Side-chain replacements in a nanobody modelled against the protease Prp

The starting design was a nanobody (VHH) placed against a helix and a neighbouring strand of the ribosomal processing cysteine protease Prp from Bacillales. All structures were computed, and every statement about binding is a prediction drawn from the modelled interface, not a measurement.

Target sequence: MIAVEILYDGSNIKGFTVEGHAEYAQYGEDIVCSSVSILTIGTINSIIRMCKKEIKIEQDDGYIQVLLPKSIMKKDEAIILLTSMIYNLKDLEQNYPNNIQVLTK

Starting nanobody: QVQLVESGGGLVQAGGSLRLSCAASGFTTSAVNSYWYRQAPGKEREWVAAISSGRGSTEYADSVKGRFTISRDNAKNTVYLQMNSLKPEDTAVYYCYVILFRAYWGQGTQVTVSA

Modelled complex:
Amino acid sequence: MIAVEILYDGSNIKGFTVEGHAEYAQYGEDIVCSSVSILTIGTINSIIRMCKKEIKIEQDDGYIQVLLPKSIMKKDEAIILLTSMIYNLKDLEQNYPNNIQVLTK
Amino acid sequence: QVQLVESGGGLVQAGGSLRLSCAASGFTTSAVNSYWYRQAPGKEREWVAAISSGRGSTEYADSVKGRFTISRDNAKNTVYLQMNSLKPEDTAVYYCYVILFRAYWGQGTQVTVSA
């Protein structure tokens, strides 16, 4: 089971964590792991390109934490991209409720 | 296994040029966005340049625009940063960076620009 937790600073999204995500290279493809990776990593790359800032990433085996700096947390580009990511992750959760959990406020 | 190996740093006089290389293994550089960052002593790491996947559109920080050029050689699986008209303010450790399943940083290459 993969757990995605959305992190907040007040009402603003400041980042997210992904836990239970193993590297794909070990076994080949898992559709839920692939989908989570594309949705989260694609969003991070889009925010970096549009906002031109470092996003803080802490990572360990099966765990990643992504934090936006305060300078971009309130930018429309970041808010829209993260909101889109959350919508797609929640749709994935609905289709695979035993494989992914998405934790929001 | 994903690896990024930077090279080409060194000491150069102001007004000079350097070309940094980031040799990649374990993935195809044209399939992902690649970035250059730099960190001067006592400062936060800052974004310098990006080259997108595919056709390779490029973007630059205002402080390097017109002086630096990011490029990719798909045959060598290598991303470059051509740095011209170097200034003492460009002195930093330069890192290449990608994000795939997790963040991958190179070890960094020192660039020192003397007056």
């Amino acid at each position: 089971m993969i757990a995605v937790e959305i992190l907040y600073d007040g009402s603003n999204i400041k980042g997210f964590t992904v836990e239970g995500h193993a590297e794909y290279a070990q076994y080949g493809e898992d559709i839920v792991c692939s989908s989570v990776s594309i949705l989260t990593i694609g969003t991070i790359n889009s925010i970096i390109r549009m906002c031109k800032k470092e996003i803080k990433i802490e990572q360990d085996d099966g765990y990643i934490q992504v934090l936006l700096p305060k300078s971009i947390m309130k930018k429309d580009e970041a808010i829209i991209l993260l909101t889109s990511m959350i919508y797609n992750l929640k749709d994935l959760e609905q289709n695979y409720p035993n494989n992914i959990q998405v934790l929001t406020k | 296994q994903v690896q990024l190996v930077e090279s080409g740093g060194g000491l150069v006089q102001a007004g000079g040029s350097l070309r940094l290389s980031c040799a990649a293994s374990g993935f195809t550089t044209s399939a992902v966005n690649s970035y250059w960052y730099r960190q001067a002593p006592g400062k936060e790491r800052e974004w310098v340049a990006a080259i997108s996947s595919g056709r390779g559109s490029t973007e630059y920080a205002d402080s390097v625009k017109g002086r630096f050029t990011i490029s990719r050689d798909n045959a060598k699986n290598t991303v470059y940063l051509q740095m011209n008209s170097l200034k003492p303010e460009d002195t930093a450790v330069y890192y290449c960076y990608v994000i795939l399943f997790r963040a991958y940083w190179g070890q960094g290459t020192q660039v020192t620009v003397s007056a």

Numbering runs sequentially along each chain and follows no antibody scheme. The binder's Y35 (CDR1) and I99 (CDR3) lay on the target helix spanning I41 to R49. Further along CDR3, R102 and A103 met the strand carrying target I57 and Q59. The binder's framework faced a charged loop, with Y37 and R45 at target E54 and W47 at target K52. Each step was compared with the current lead, initially this design.

Step 1. N33->H + I99->S. N33, in CDR1, had grazed target N45 and R49, while I99 had rested on target I41 and I44. The variant came out far behind in the prediction and could not be placed reliably. Serine probably left the hydrophobic helix face uncovered, though histidine may also have contributed.

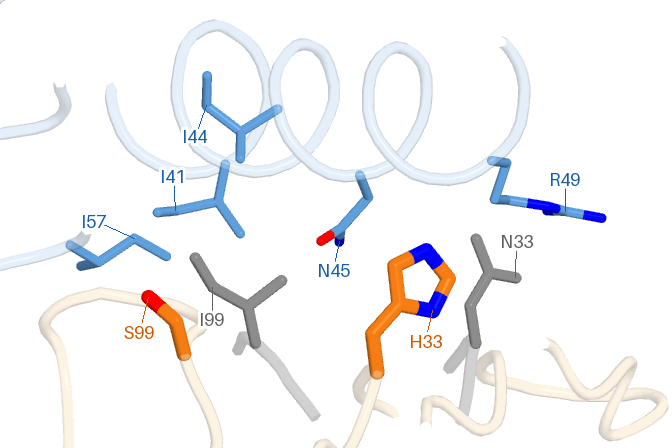
N33->H + I99->S near target I41, I44, N45 and R49, with old side chains gray, new ones orange and target residues blue. Here and below, any dashes link polar atoms that lie close in one sampled model; the description keeps to bonds found in a majority of the models.

Step 2. Y35->L. The tyrosine had hydrogen-bonded to the side chain and backbone of target N45 and leaned on I48 and R49. Predicted affinity fell sharply, and no dependable binding mode remained. Leucine is shorter and has no polar tip, so it presumably could not replace those hydrogen bonds.

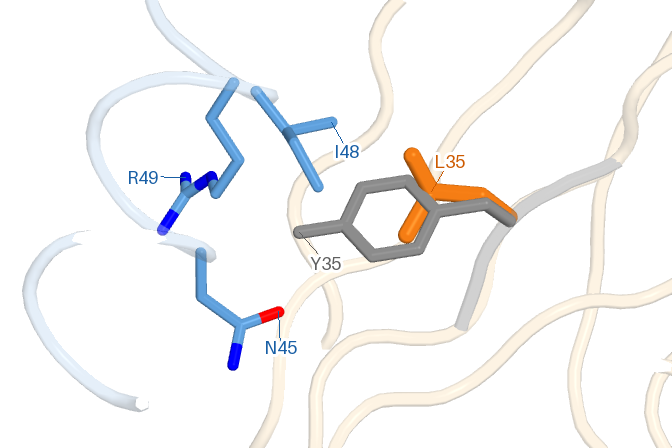
Y35->L, laid onto the earlier pose, beside target N45, I48 and R49.

Step 3. A103->M. This alanine had sat against target I57, its backbone hydrogen-bonded to Q59. The replacement was predicted to be very harmful, leaving the complex poorly defined. A backbone bond requires close approach, which the longer methionine may have prevented.

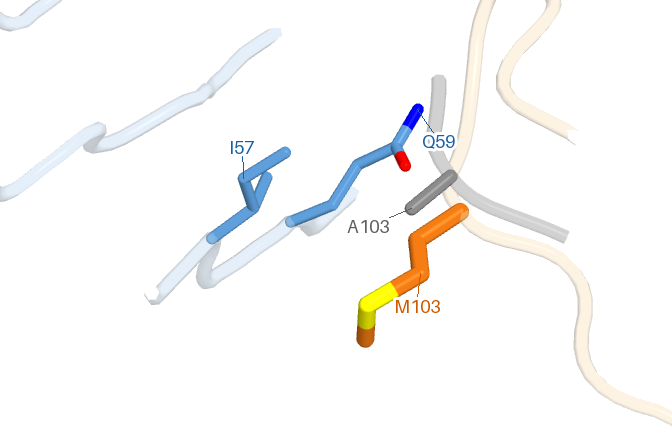
A103->M beside target I57 and Q59.

Step 4. G54->Y + R102->N. G54, in CDR2, had made no lasting contact, and R102 had lain along target Q59. The modelled interaction became much weaker, with no trustworthy placement. Asparagine may have covered too little of the strand, or losing glycine may have strained CDR2.

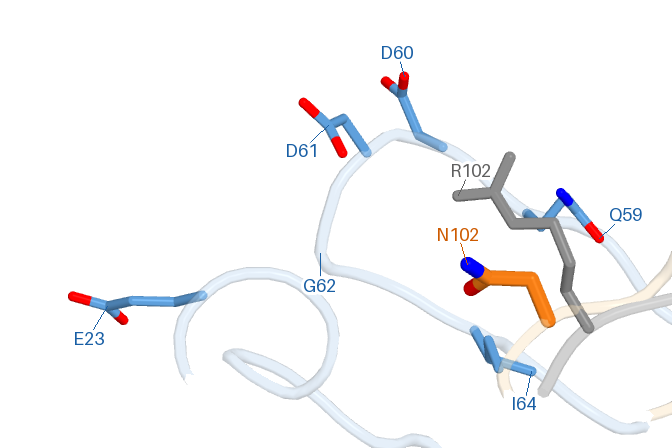
R102->N near target Q59, D60 and D61.

Step 5. E59->K + I99->V. The binder's E59, in CDR2, had brushed target R49 and K52, and I99 had covered target I41 and I44. This pair was predicted to bind far worse, and its position was uncertain. Lysine brought positive charge toward two basic residues and valine shortened the hydrophobic contact, so either could have been responsible.

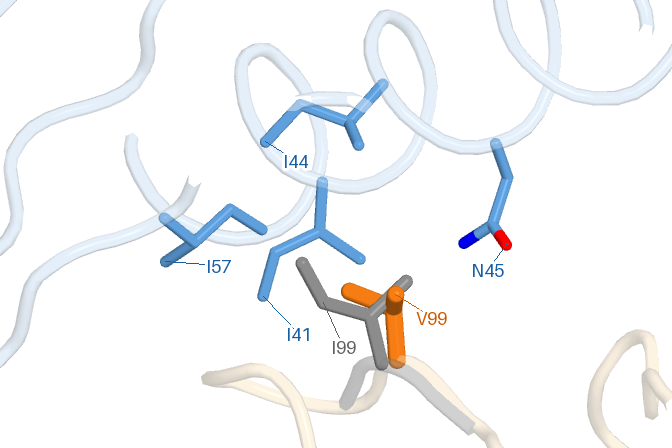
I99->V, laid onto the earlier pose, near target I41, I44 and I57.

Step 6. I99->L + R102->P. The old residues had touched the target helix at I41 and I44 and the strand at Q59, respectively. Predicted affinity dropped steeply, and the nanobody found no settled position. Proline was the likelier cause, since it constrains the backbone right beside the A103 hydrogen bond, whereas leucine preserves size and hydrophobicity.

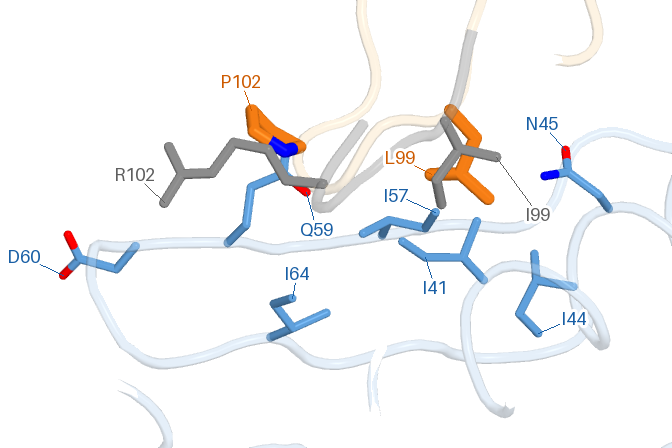
I99->L + R102->P near target I41, I44 and Q59.

Step 7. Y35->W + R102->E. Y35 had supplied hydrogen bonds to target N45, and R102 had contacted target Q59. The design came out well behind in the prediction, without a credible arrangement. Tryptophan is broader than tyrosine and lacks its hydroxyl, while glutamate may have been repelled by the target's D60 and D61.

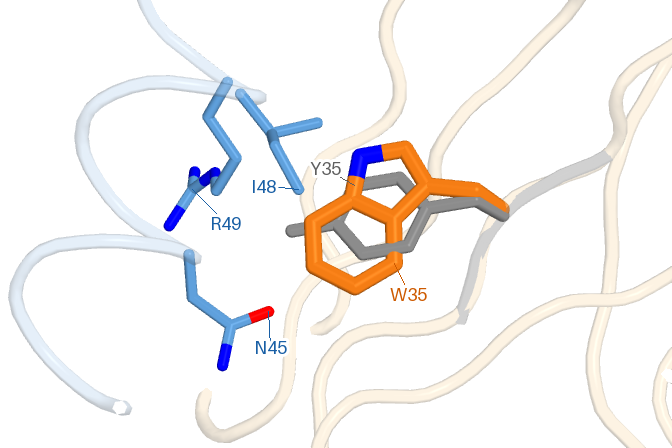
Y35->W, laid onto the earlier pose, beside target N45, I48 and R49.

Step 8. I99->Y + R102->Y. Aromatic rings took the place of the residues lying on target I41 and I44 and on Q59. The pair was predicted to be strongly harmful, and the binding mode was unresolved. Crowding at either site was plausible.

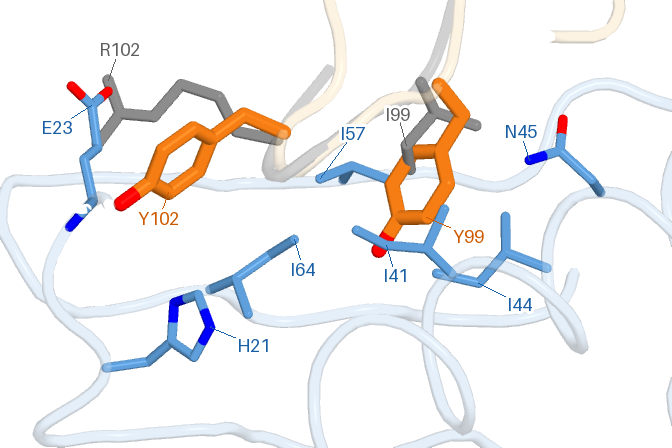
I99->Y + R102->Y, laid onto the earlier pose, near target I41, I44 and I64.

Step 9. S57->K + Y104->I. The binder's S57, in CDR2, had hydrogen-bonded to target R49, and Y104, in CDR3, had skimmed target E23. The modelled interaction weakened greatly, with no reliable placement. Lysine may have repelled R49, although the loss of Y104 could also have disturbed CDR3.

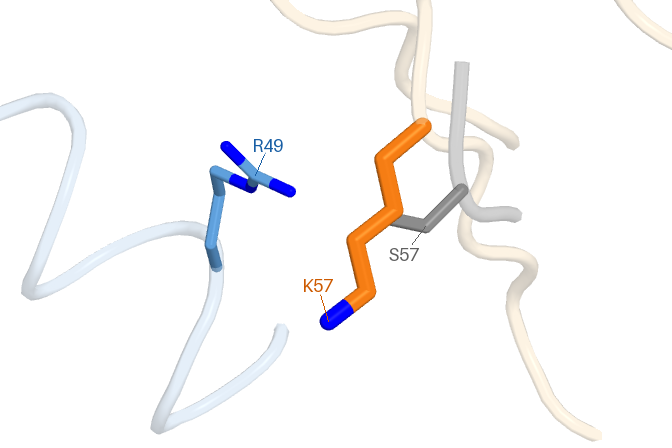
S57->K beside target R49.

Step 10. N33->E + I99->M. N33 had been in light contact with target N45 and R49, and I99 in firm contact with I41 and I44. The variant was predicted to bind much worse and had no well-defined position. Glutamate might have been expected to suit R49, and methionine is hydrophobic, so the earlier contacts offered no clear explanation.

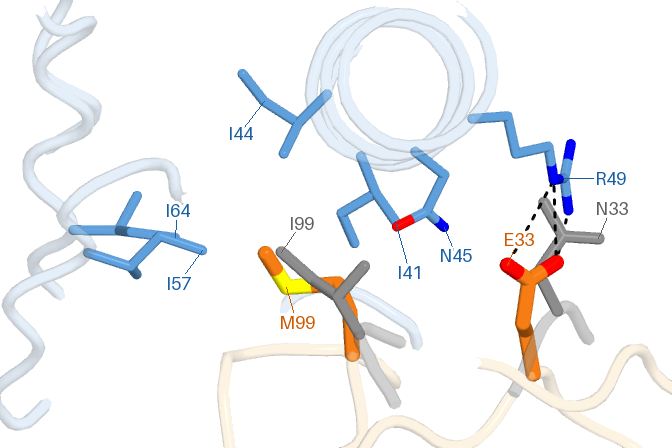
N33->E + I99->M near target I41, I44, N45 and R49.

Step 11. F101->R. This CDR3 phenylalanine had rested on target Y24. Predicted affinity rose, and the variant became the current lead. R101 only grazed target I41 and I64, so its contacts did not explain the gain. A flexible, polar side chain may simply have let the loop settle more easily.

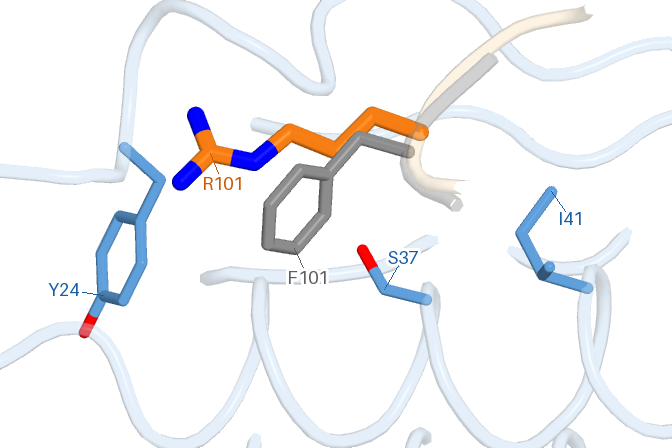
F101->R near target Y24, S37 and I41.

Step 12. N33->Y. The asparagine had sat at the edge of target N45 and R49. The design came out far behind the current lead in the prediction and could not be positioned with confidence. This single replacement suggested that there was little room for a ring, which would also fit the histidine in step 1.

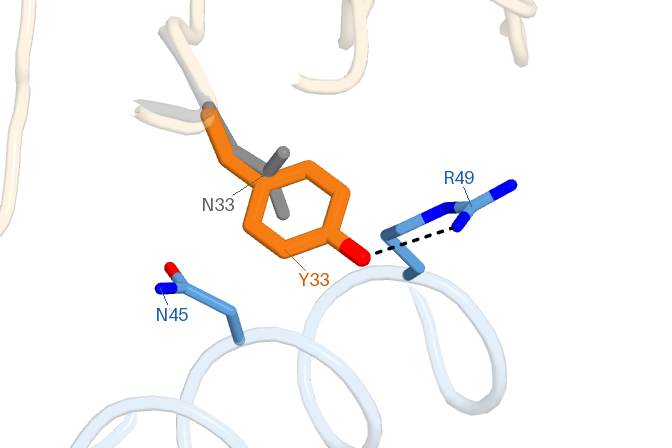
N33->Y beside target N45 and R49.

Step 13. Y97->R. Y97, at the base of CDR3, had lightly touched target I48 and I57. The replacement was predicted to be harmless but no real help, and was not kept. R97 hydrogen-bonded to the backbone of target I55. The binder's Y37 and W47 gained contact with target K53, and I99 formed a backbone hydrogen bond to target N45, but Y35 lost contact with target R49. These shifts apparently balanced out.

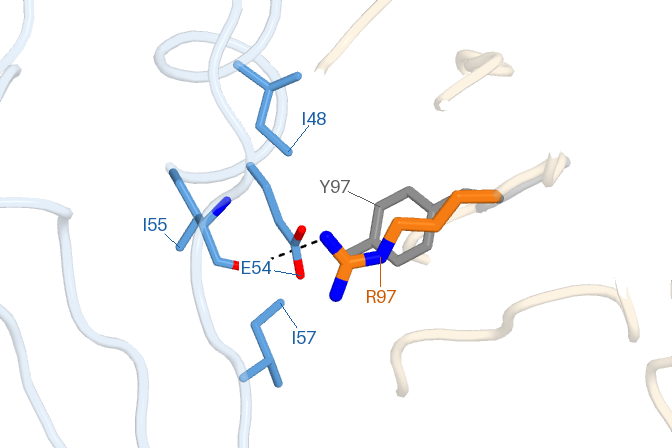
Y97->R near target I48, E54, I55 and I57.

Step 14. T29->I. This CDR1 threonine had no persistent contact with the target. Predicted affinity was essentially unchanged, and the current lead stayed. Isoleucine also remained clear of the target, which probably accounted for the lack of effect.

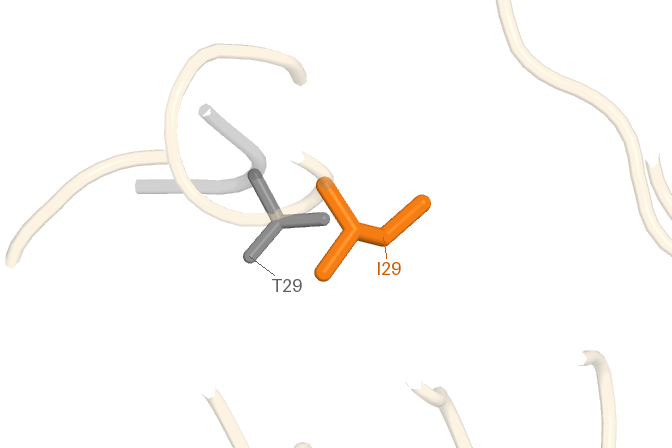
T29->I, with no target residue close enough to be drawn.

Step 15. N33->V + L100->D. N33 had brushed target N45 and R49, and L100, in CDR3, had brushed target I41. The modelled interaction grew stronger, and both replacements joined R101 in the current lead. V33 nestled against target N45, D100 stayed marginal to I41, and R102 gained a hydrogen bond to the backbone of target D60. Compact valine may have fitted where larger residues had not, and aspartate may have suited an exposed position, but their contributions could not be separated.

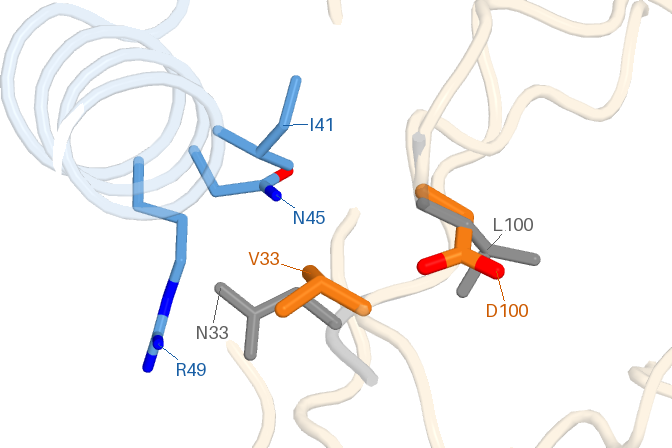
N33->V + L100->D near target I41, N45 and R49.

Step 16. Y35->R + Y97->N. Y35 had engaged target N45, I48 and R49, while Y97 had only skimmed I48 and I57. The pair was predicted to bind worse and was dropped. R35 still hydrogen-bonded to target N45 and touched I48, but lost the backbone bond and the R49 contact. N97 had no stable partner, and I99 slipped off target I44. Arginine appeared to reproduce only part of tyrosine's role, though N97 may have shared in the loss.

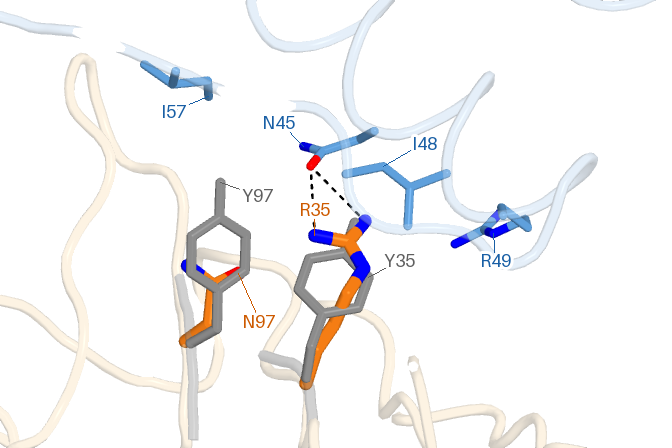
Y35->R + Y97->N near target N45, I48, R49 and I57.

Step 17. D100->Q + R101->W. Both old residues had lain at the fringe of target I41, with R101 also grazing I64. Predicted affinity fell, so the current lead was retained. Q100 remained peripheral, W101 pressed against target V18, H21, V36 and S37, and R102 formed a salt bridge with target D61. These added contacts did not account for the decline. As with phenylalanine, an aromatic residue at 101 may have hindered the loop, or the aspartate may have been missed.

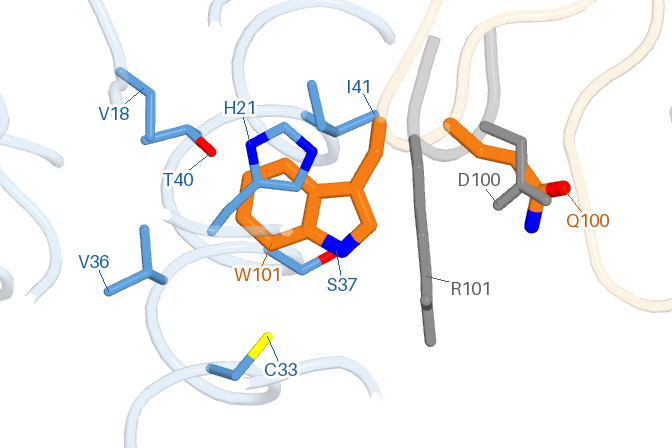
D100->Q + R101->W near target V18, H21, V36, S37 and I41.

Step 18. S57->G + I99->L. In the current lead, the binder's S57 only brushed target R49, and I99 lay on target I41, I44 and I57. The variant came out ahead in the prediction, and both replacements were kept. L99 preserved those contacts and also reached target N45, including through a backbone hydrogen bond. G57 had no regular contact, and V33 moved off N45. Leucine's different branching may have seated CDR3 closer to the helix, although glycine could have helped too. The result also pointed to proline as the problem in step 6, albeit in a different background.

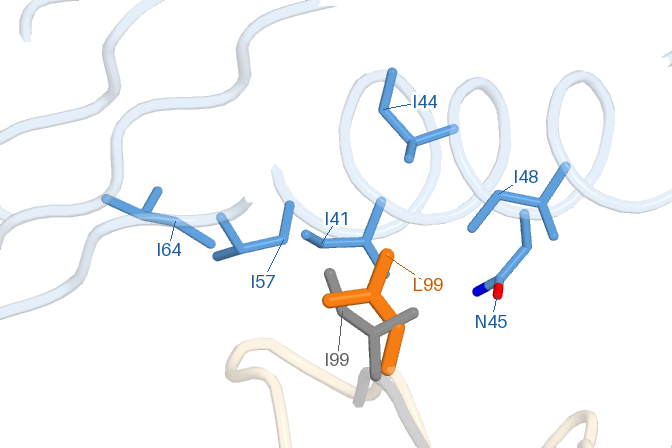
I99->L near target I41, I44, N45 and I57.

The design from step 18 was the best overall and was predicted to bind far better than the start, with a confidently modelled interface. It carried N33->V + S57->G + I99->L + L100->D + F101->R.

Final nanobody: QVQLVESGGGLVQAGGSLRLSCAASGFTTSAVVSYWYRQAPGKEREWVAAISSGRGGTEYADSVKGRFTISRDNAKNTVYLQMNSLKPEDTAVYYCYVLDRRAYWGQGTQVTVSA

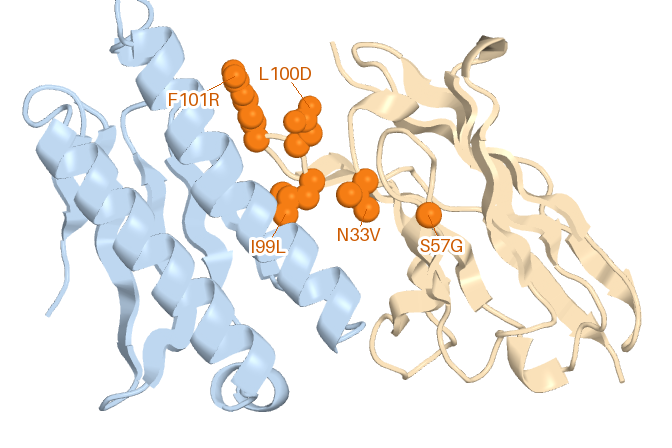
The final complex, with the target pale blue, the binder pale orange and side chains that differ from the start as orange spheres.

On the target helix, the predictions favor tyrosine at binder position 35, hydrogen-bonding to N45 while covering I48 and R49, and a medium-sized branched hydrophobe at 99, with leucine spanning target I41, I44, N45 and I57. Along the strand, they favor a small residue at 103, whose backbone bonds to target Q59. Arginine is the safest choice at 102, where it reached target Q59 and D60, though it was never replaced alone. Target R49 was met in the final model by the binder's compact V33 and by a salt bridge from its E59. At the charged loop, binder Y37, R45 and W105 engaged target E54, while W47 and the backbone of Y60 engaged target K52. These framework positions went untested, as did the binder's K65, which lay near the like charge of K52.

The predictions also favor polar residues at 100 and 101, with arginine preferred to an aromatic at 101 even where a ring made more contact. They argue against bulk at 33 and 103 and against giving up Y35. More tentatively, because the evidence came from paired replacements, they disfavor proline at 102 and lysines facing target R49.